# Tuning a minibinder against a bacterial (R)-specific enoyl-CoA hydratase

The target is a bacterial (R)-specific enoyl-CoA hydratase, an enzyme that adds water across a double bond in intermediates of fatty acid metabolism. The binding site consists largely of loops, bordered by residues from helix and strand.

Target sequence: MKKIKVGETYTQDVRYTQANVDMFAKISGDNNPIHIDADYASKTPFGKPIVHGFFAGAIFSKVFGTQWPGEGTIYMFQDMAFLAPVFVENDYIAKFEVIEINEEKHRGVIKCTLEDHQGKIIITGQAKLMHKEKF

Starting binder, 66 residues: SEERAALRALQEELQQQATQAFRDAMRLVKGAKSKEDAQRHNQDYERKMDALQAEAQKHGLYVNLQ

Co-folded model of the target and the binder:
Amino acid sequence: MKKIKVGETYTQDVRYTQANVDMFAKISGDNNPIHIDADYASKTPFGKPIVHGFFAGAIFSKVFGTQWPGEGTIYMFQDMAFLAPVFVENDYIAKFEVIEINEEKHRGVIKCTLEDHQGKIIITGQAKLMHKEKF
Amino acid sequence: SEERAALRALQEELQQQATQAFRDAMRLVKGAKSKEDAQRHNQDYERKMDALQAEAQKHGLYVNLQ
């Protein structure tokens, strides 16, 4: 079985729709009008509705749990700084880099970013994961 | 360390400028006489925030969205 190594990278394209945002607002209860009310958002510095920070960050969970490392991942820690708004109908790239591995404890530290296609960093943070087979 | 304290002080200063930029942009957008003017203020705010992020990144820092 091939183990994940320090410096290994992964990427995931992602795009959000207003329908996605509206659904997240409903199930999460985060009905702040900045996310769902275009008229309200037009009167803010953002100009239009923005995606919830935690919903945008959920792409990290999707990647870790379903793709890389994949099934069997234990998600131990995540921090996130929200540096710029995420807009619907825009193309973003989630980028990942392994910055540390503890083989004895089967743990990895992963740098995570969400970026636009000009390379602007929108979200940055680190995850701490455990995977008995991949770390 | 004195270097870490200086970086924390810089982080706080840049964050305070970001907060002020948001407040200023909010006031300008709310006072705008047309949608075109409001959009201009949105674009000015974005440029201001990009500049603050660029300055922060020179020191390995980030400015959070307000």

The binder's first two helices meet the target loop around Pro45, using Phe22, Ala25, Met26 and Val29 from helix 1 and Asn42 and Tyr45 from helix 2. Further along helix 2, Glu46 and Asp50 pair with target Lys120, while the binder's tail lies along target Phe82 to Pro85.

All structures and binding effects described here are computed rather than measured. Each mutant is compared with the working design, meaning the best sequence up to that point.

## Helix 1 and the tail

Met26→Asp is predicted to improve binding over the starting design. In helix 1, the methionine rests against target Thr44 and Pro45. The shorter aspartate keeps only Pro45, but binder Lys30 gains a hydrogen bond to the backbone of target Lys43. Aspartate may help position that lysine, one helical turn away. Asp26 enters the working design.

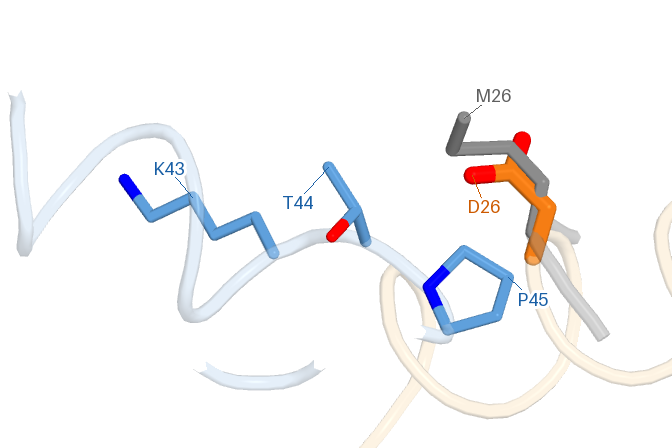
Met26→Asp beside target Lys43, Thr44 and Pro45, with the old side chain in gray, the new one in orange and target residues in blue. Each close-up shows one of several predicted models, with close polar atoms joined by dashes; the text counts only contacts that most of the models share.

Given Leu65→Met, the model expects essentially unaltered binding. This tail leucine touches target Phe46, Ala84 and Pro85, and its backbone hydrogen-bonds to that of Phe82. Methionine, similarly nonpolar but more flexible, preserves all of this and also reaches target Leu83, to no evident advantage. Leucine stays.

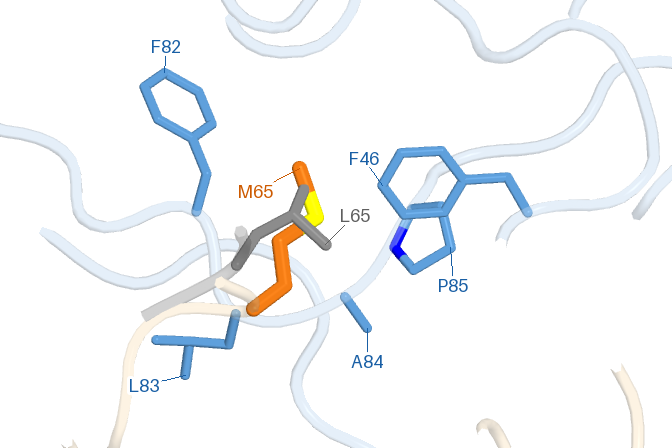
Leu65→Met with target Phe46 and Phe82 through Pro85.

The computed result for Tyr62→Glu is weaker binding. The tail tyrosine lies against target Leu83, Ile121 and Thr124, and glutamate loses Ile121. Elsewhere, binder Asn42 loses its hydrogen bond to the target Thr44 backbone, and binder Glu46 its salt bridge to Lys120. A carboxylate probably suits this mostly nonpolar patch less well than a ring, and Tyr62 is kept.

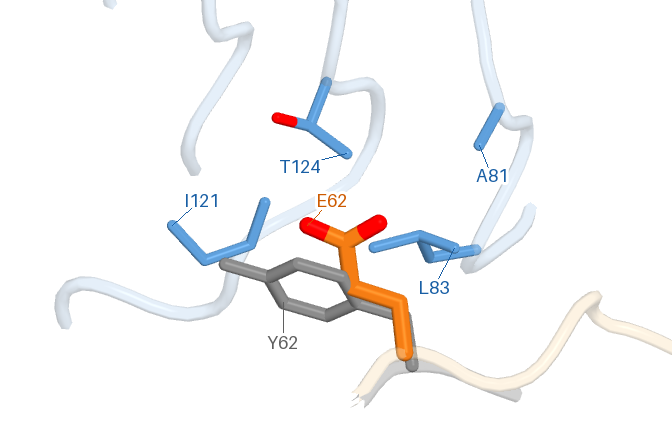
Tyr62→Glu near target Leu83, Ile121 and Thr124.

## The helices around the target's Pro45 loop

Tyr45→Trp is modelled as about equivalent to the working design. From helix 2, tyrosine contacts target Pro45, and the larger tryptophan extends to Phe46 and Pro85 as well. Either aromatic side chain can offer a flat face to a proline ring, which may matter more than the extra reach. Tyrosine remains.

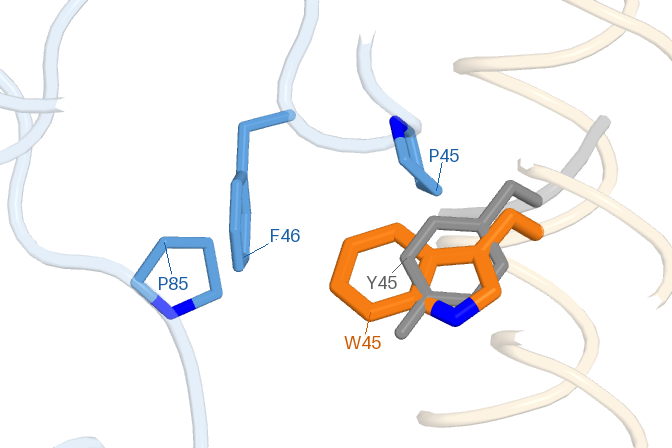
Tyr45→Trp with target Pro45, Phe46 and Pro85.

Asn42→Gln is expected to favor complex formation. This helix 2 asparagine hydrogen-bonds to the target backbone at Thr44 and Pro45. Glutamine bonds at Ser42 and Thr44 instead, and lies against Pro45 and Gly47. Its extra methylene seems to fit the same amide group more comfortably along the loop's exposed backbone. Gln42 joins Asp26 in the working design.

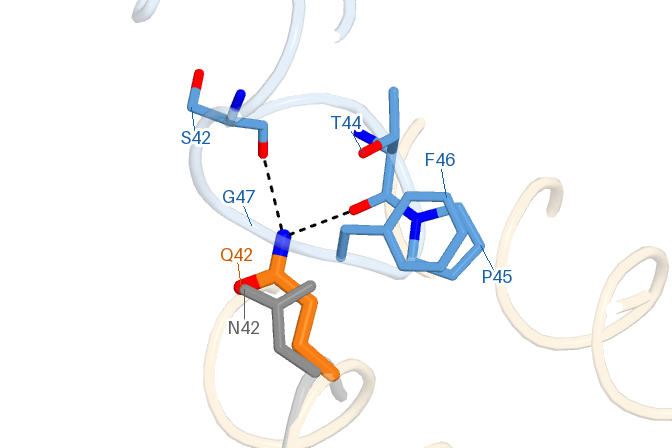
Asn42→Gln beside target Ser42 and Thr44 through Gly47.

Tyr45→Met is predicted to make a poorer binder. Methionine still touches target Pro45, as tyrosine does, so the list of partners does not explain the loss. Since tryptophan is tolerated, one inference is that a flexible chain supports the proline less well than a rigid aromatic face. The substitution is dropped.

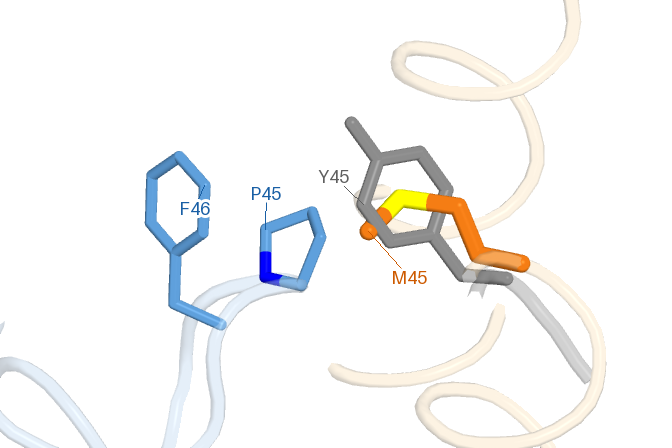
Tyr45→Met next to target Pro45 and Phe46.

With Val29→Ser, predicted binding deteriorates. Valine in helix 1 leans on target Lys43, whereas serine only grazes Lys43, Thr44 and Pro45. Binder Lys30 gains contact with Lys43, but not enough to compensate. Much of a lysine side chain is hydrocarbon, which plausibly suits valine better than a small hydroxyl group. Val29 stays.

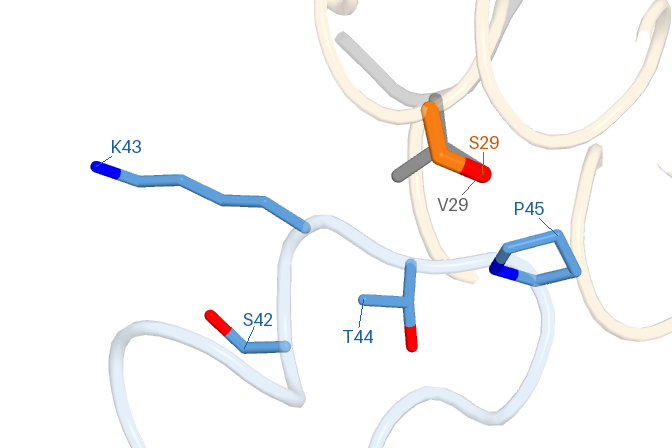
Val29→Ser with target Ser42 through Pro45.

Given Phe22→Met, the model expects greatly diminished binding. The helix 1 phenylalanine sits against target Pro45 and Phe46, both natural partners for an aromatic ring. The mutant cannot be placed reliably on the target, so methionine's contacts are unknown. The ring may help anchor the whole arrangement, and it is retained.

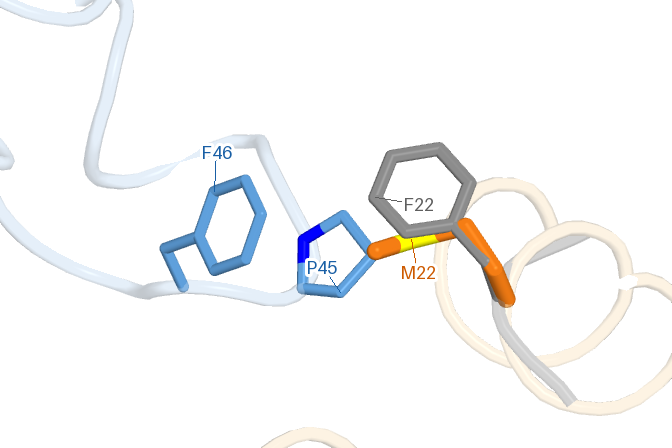
Phe22→Met, overlaid on the earlier design's pose, with target Pro45 and Phe46.

Weaker binding is computed for Tyr45→Ile. Where tyrosine rests on target Pro45, isoleucine makes only slight contact. It is hydrophobic, but it is shorter and branches close to the backbone, so it probably cannot fill the ring's place. The working design is unchanged.

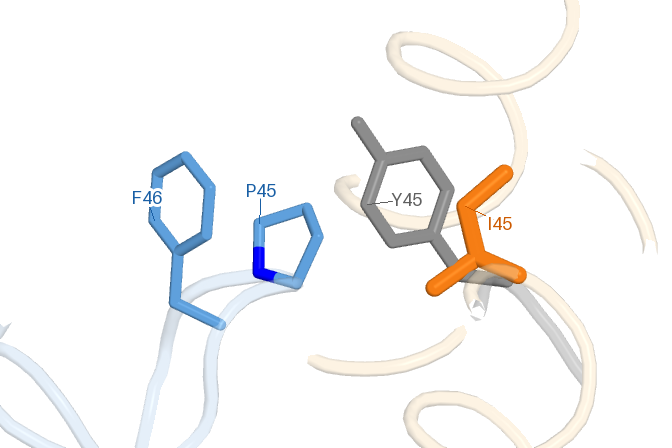
Tyr45→Ile beside target Pro45 and Phe46.

## The tail and helix 2

Leu65→Tyr comes out about level with the working design in the prediction. Tyrosine keeps leucine's current contacts with target Phe46, Leu83, Ala84 and Pro85 and lies against Phe82. Its backbone hydrogen bond to Phe82 disappears, while binder Asn64 gains a bond to that residue's backbone. These changes may offset each other, and leucine is kept.

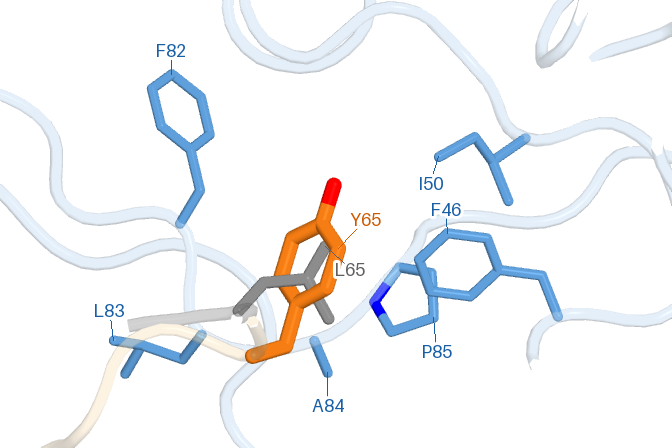
Leu65→Tyr among target Phe46, Ile50 and Phe82 through Pro85.

Tyr45→Asn is expected to strongly disfavor complex formation. The small, polar asparagine hardly reaches target Pro45, and binder Gln53 loses its hydrogen bond to the target Leu83 backbone, although binder Asp50 gains packing against Lys120. Giving up both the ring and its nonpolar bulk may disturb how helix 2 sits. Tyr45 stays.

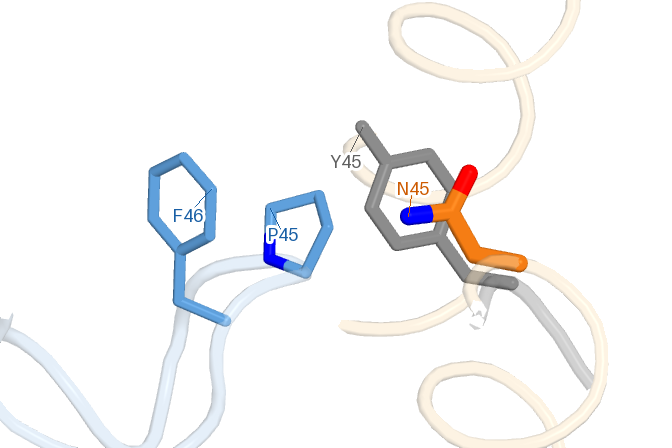
Tyr45→Asn with target Pro45 and Phe46.

Leu65→Ile is predicted to leave the binder much as it was. Isoleucine holds the backbone bond to target Phe82 and the contacts with Leu83 and Ala84, but lets go of Phe46 and Pro85. Those side-chain contacts therefore appear dispensable at this position. The substitution is not adopted.

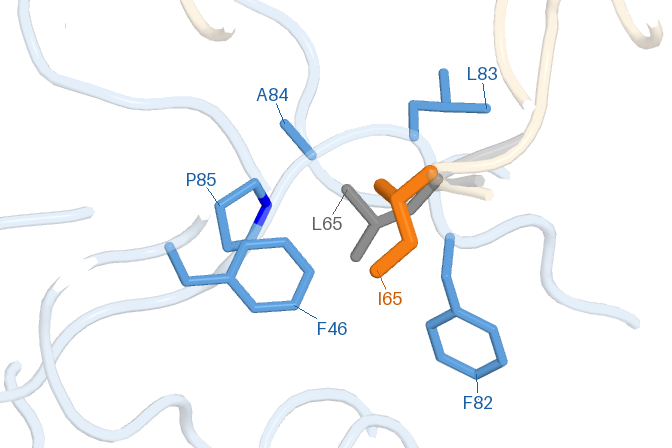
Leu65→Ile beside target Phe46 and Phe82 through Pro85.

With Glu46→Lys, predicted binding holds steady. This helix 2 substitution replaces a salt bridge to target Lys120 with a nearby positive charge, which would ordinarily be unfavorable. The contacts do not explain the tolerance, though water can screen charges on a protein surface. Glu46 remains.

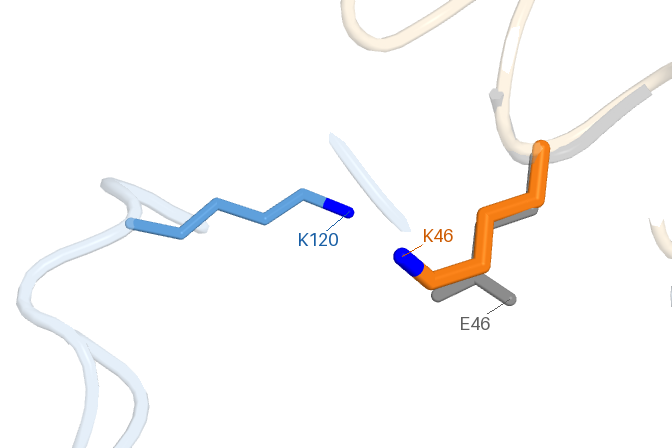
Glu46→Lys near target Lys120.

Given Val63→Trp, the model expects diminished binding. Valine in the tail only brushes target Leu83, and tryptophan makes similarly faint contact with Phe82 and Leu83. Meanwhile, binder Glu46 loses its salt bridge to Lys120, and binder Leu65 parts from target Phe46. The bulky ring may shift the binder without finding a useful surface of its own. Valine is kept.

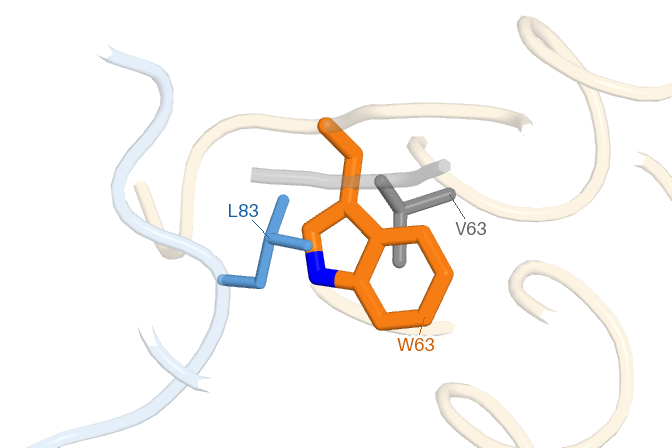
Val63→Trp next to target Leu83.

Tighter binding is computed for Asn64→Arg. The tail asparagine lightly touches target Ala81, Phe82 and Leu83, and arginine only skims the latter two. No new salt bridge or hydrogen bond accounts for the gain. An effect on tail conformation or longer-range electrostatics is possible but speculative. Arg64 is carried forward with Asp26 and Gln42.

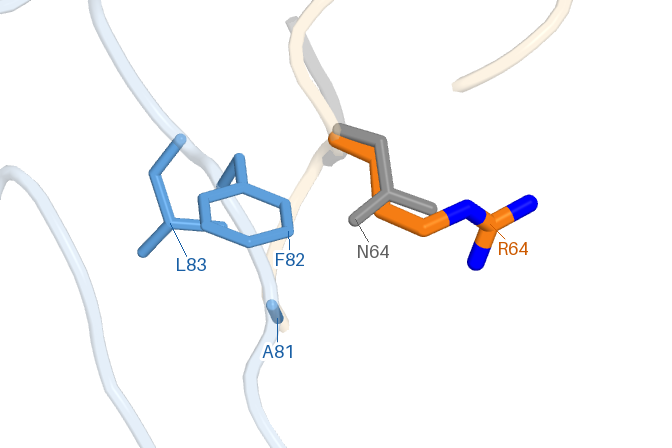
Asn64→Arg with target Ala81, Phe82 and Leu83.

## Helix 1 and the connecting loop

Lys30→Pro is modelled as worse than the working design. Lysine, near the end of helix 1, hydrogen-bonds to the backbone of target Lys43, which proline scarcely contacts. Proline cannot donate a hydrogen bond and tends to distort helices, so either property could contribute. Lys30 stays.

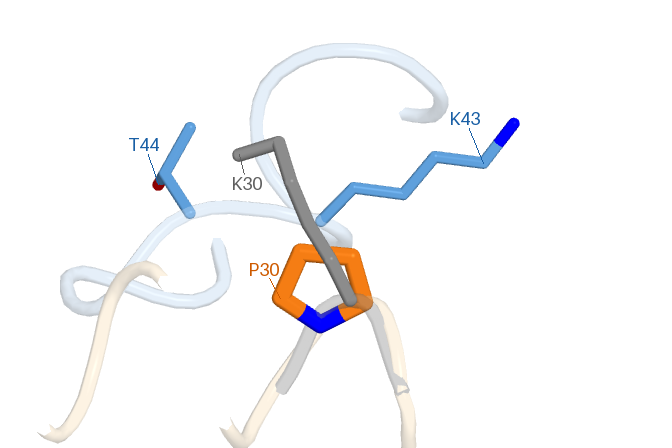
Lys30→Pro beside target Lys43 and Thr44.

Lys33→Pro is expected to leave complex formation largely unaffected. This position lies in the loop after helix 1, and neither residue makes lasting contact with the target. Proline is probably easier to accommodate here than at position 30, with no helix or interface bond to interrupt. The lysine is retained.

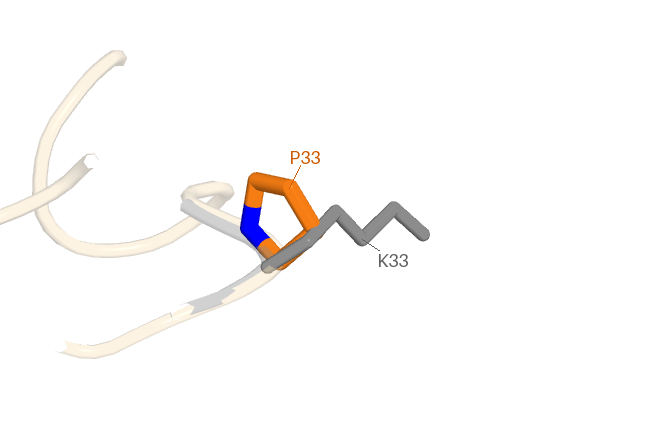
Lys33→Pro, with no target residue close enough to be drawn.

## The tail beside target Phe82

Leu65→Phe is predicted to give a binder of about the same strength. Phenylalanine preserves the backbone bond to target Phe82 and the contacts with Phe46, Ala84 and Pro85, and adds packing against Ile50, Phe82 and Leu83. As with methionine, a broader footprint brings no clear computed benefit, so leucine stays.

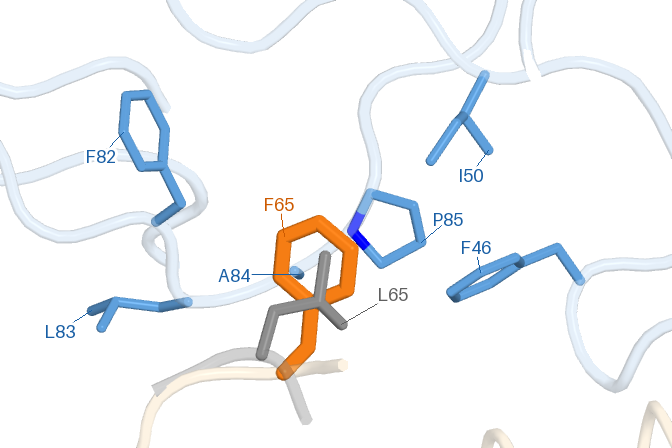
Leu65→Phe among target Phe46, Ile50 and Phe82 through Pro85.

When Leu65→Ile is tried again, now beside Arg64, predicted binding holds steady. Isoleucine keeps target Ala84 and Pro85, trades Phe46 for Leu83 and maintains the backbone bond to Phe82. This patch seems to accept sizeable hydrophobic side chains of quite different shapes. The working design keeps Leu65.

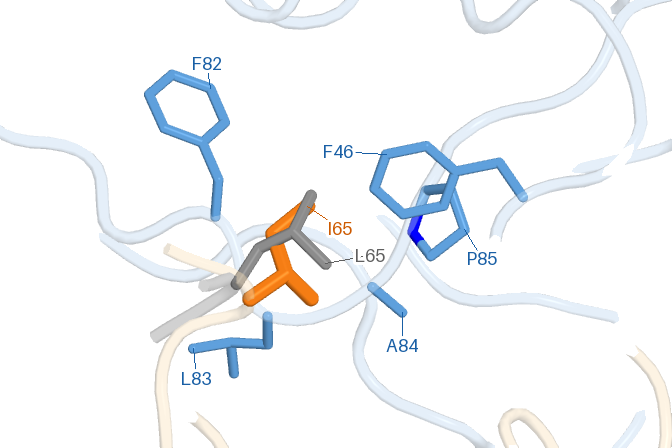
Leu65→Ile with target Phe46 and Phe82 through Pro85.

## The interface as a whole

The best design overall is Met26→Asp/Asn42→Gln/Asn64→Arg. It is predicted to bind far better than the starting sequence, and its interface is modelled with confidence.

Final sequence: SEERAALRALQEELQQQATQAFRDADRLVKGAKSKEDAQRHQQDYERKMDALQAEAQKHGLYVRLQ

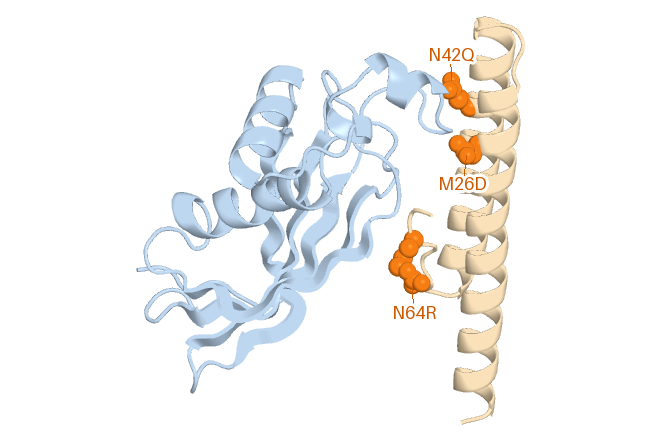
The final complex, with the target in pale blue, the binder in pale orange and the side chains that differ from the start as orange spheres.

The predictions favor a binder that meets target Pro45 with aromatic rings: phenylalanine at binder position 22, and tyrosine or tryptophan at 45. Around these, they favor polar groups that reach the target's backbone, with Gln42 bonding to Ser42 and Thr44, and Lys30 to Lys43. Aspartate is preferred to methionine at binder position 26, and nonpolar valine to serine at 29.

In the tail, the predictions favor Tyr62 against target Leu83 and Thr124, and arginine at 64 for reasons the contacts leave open. Binder position 65 accepts every bulky aliphatic or aromatic side chain tried, as well as methionine. On helix 2, Glu46 tolerates charge reversal, while Asp50 and Gln53 make polar contacts whose importance is not tested directly.

The changes to avoid, on this computed evidence, are above all methionine at binder position 22 and asparagine at 45. Methionine or isoleucine at 45, serine at 29, proline at 30, glutamate at 62 and tryptophan at 63 are also predicted to weaken binding.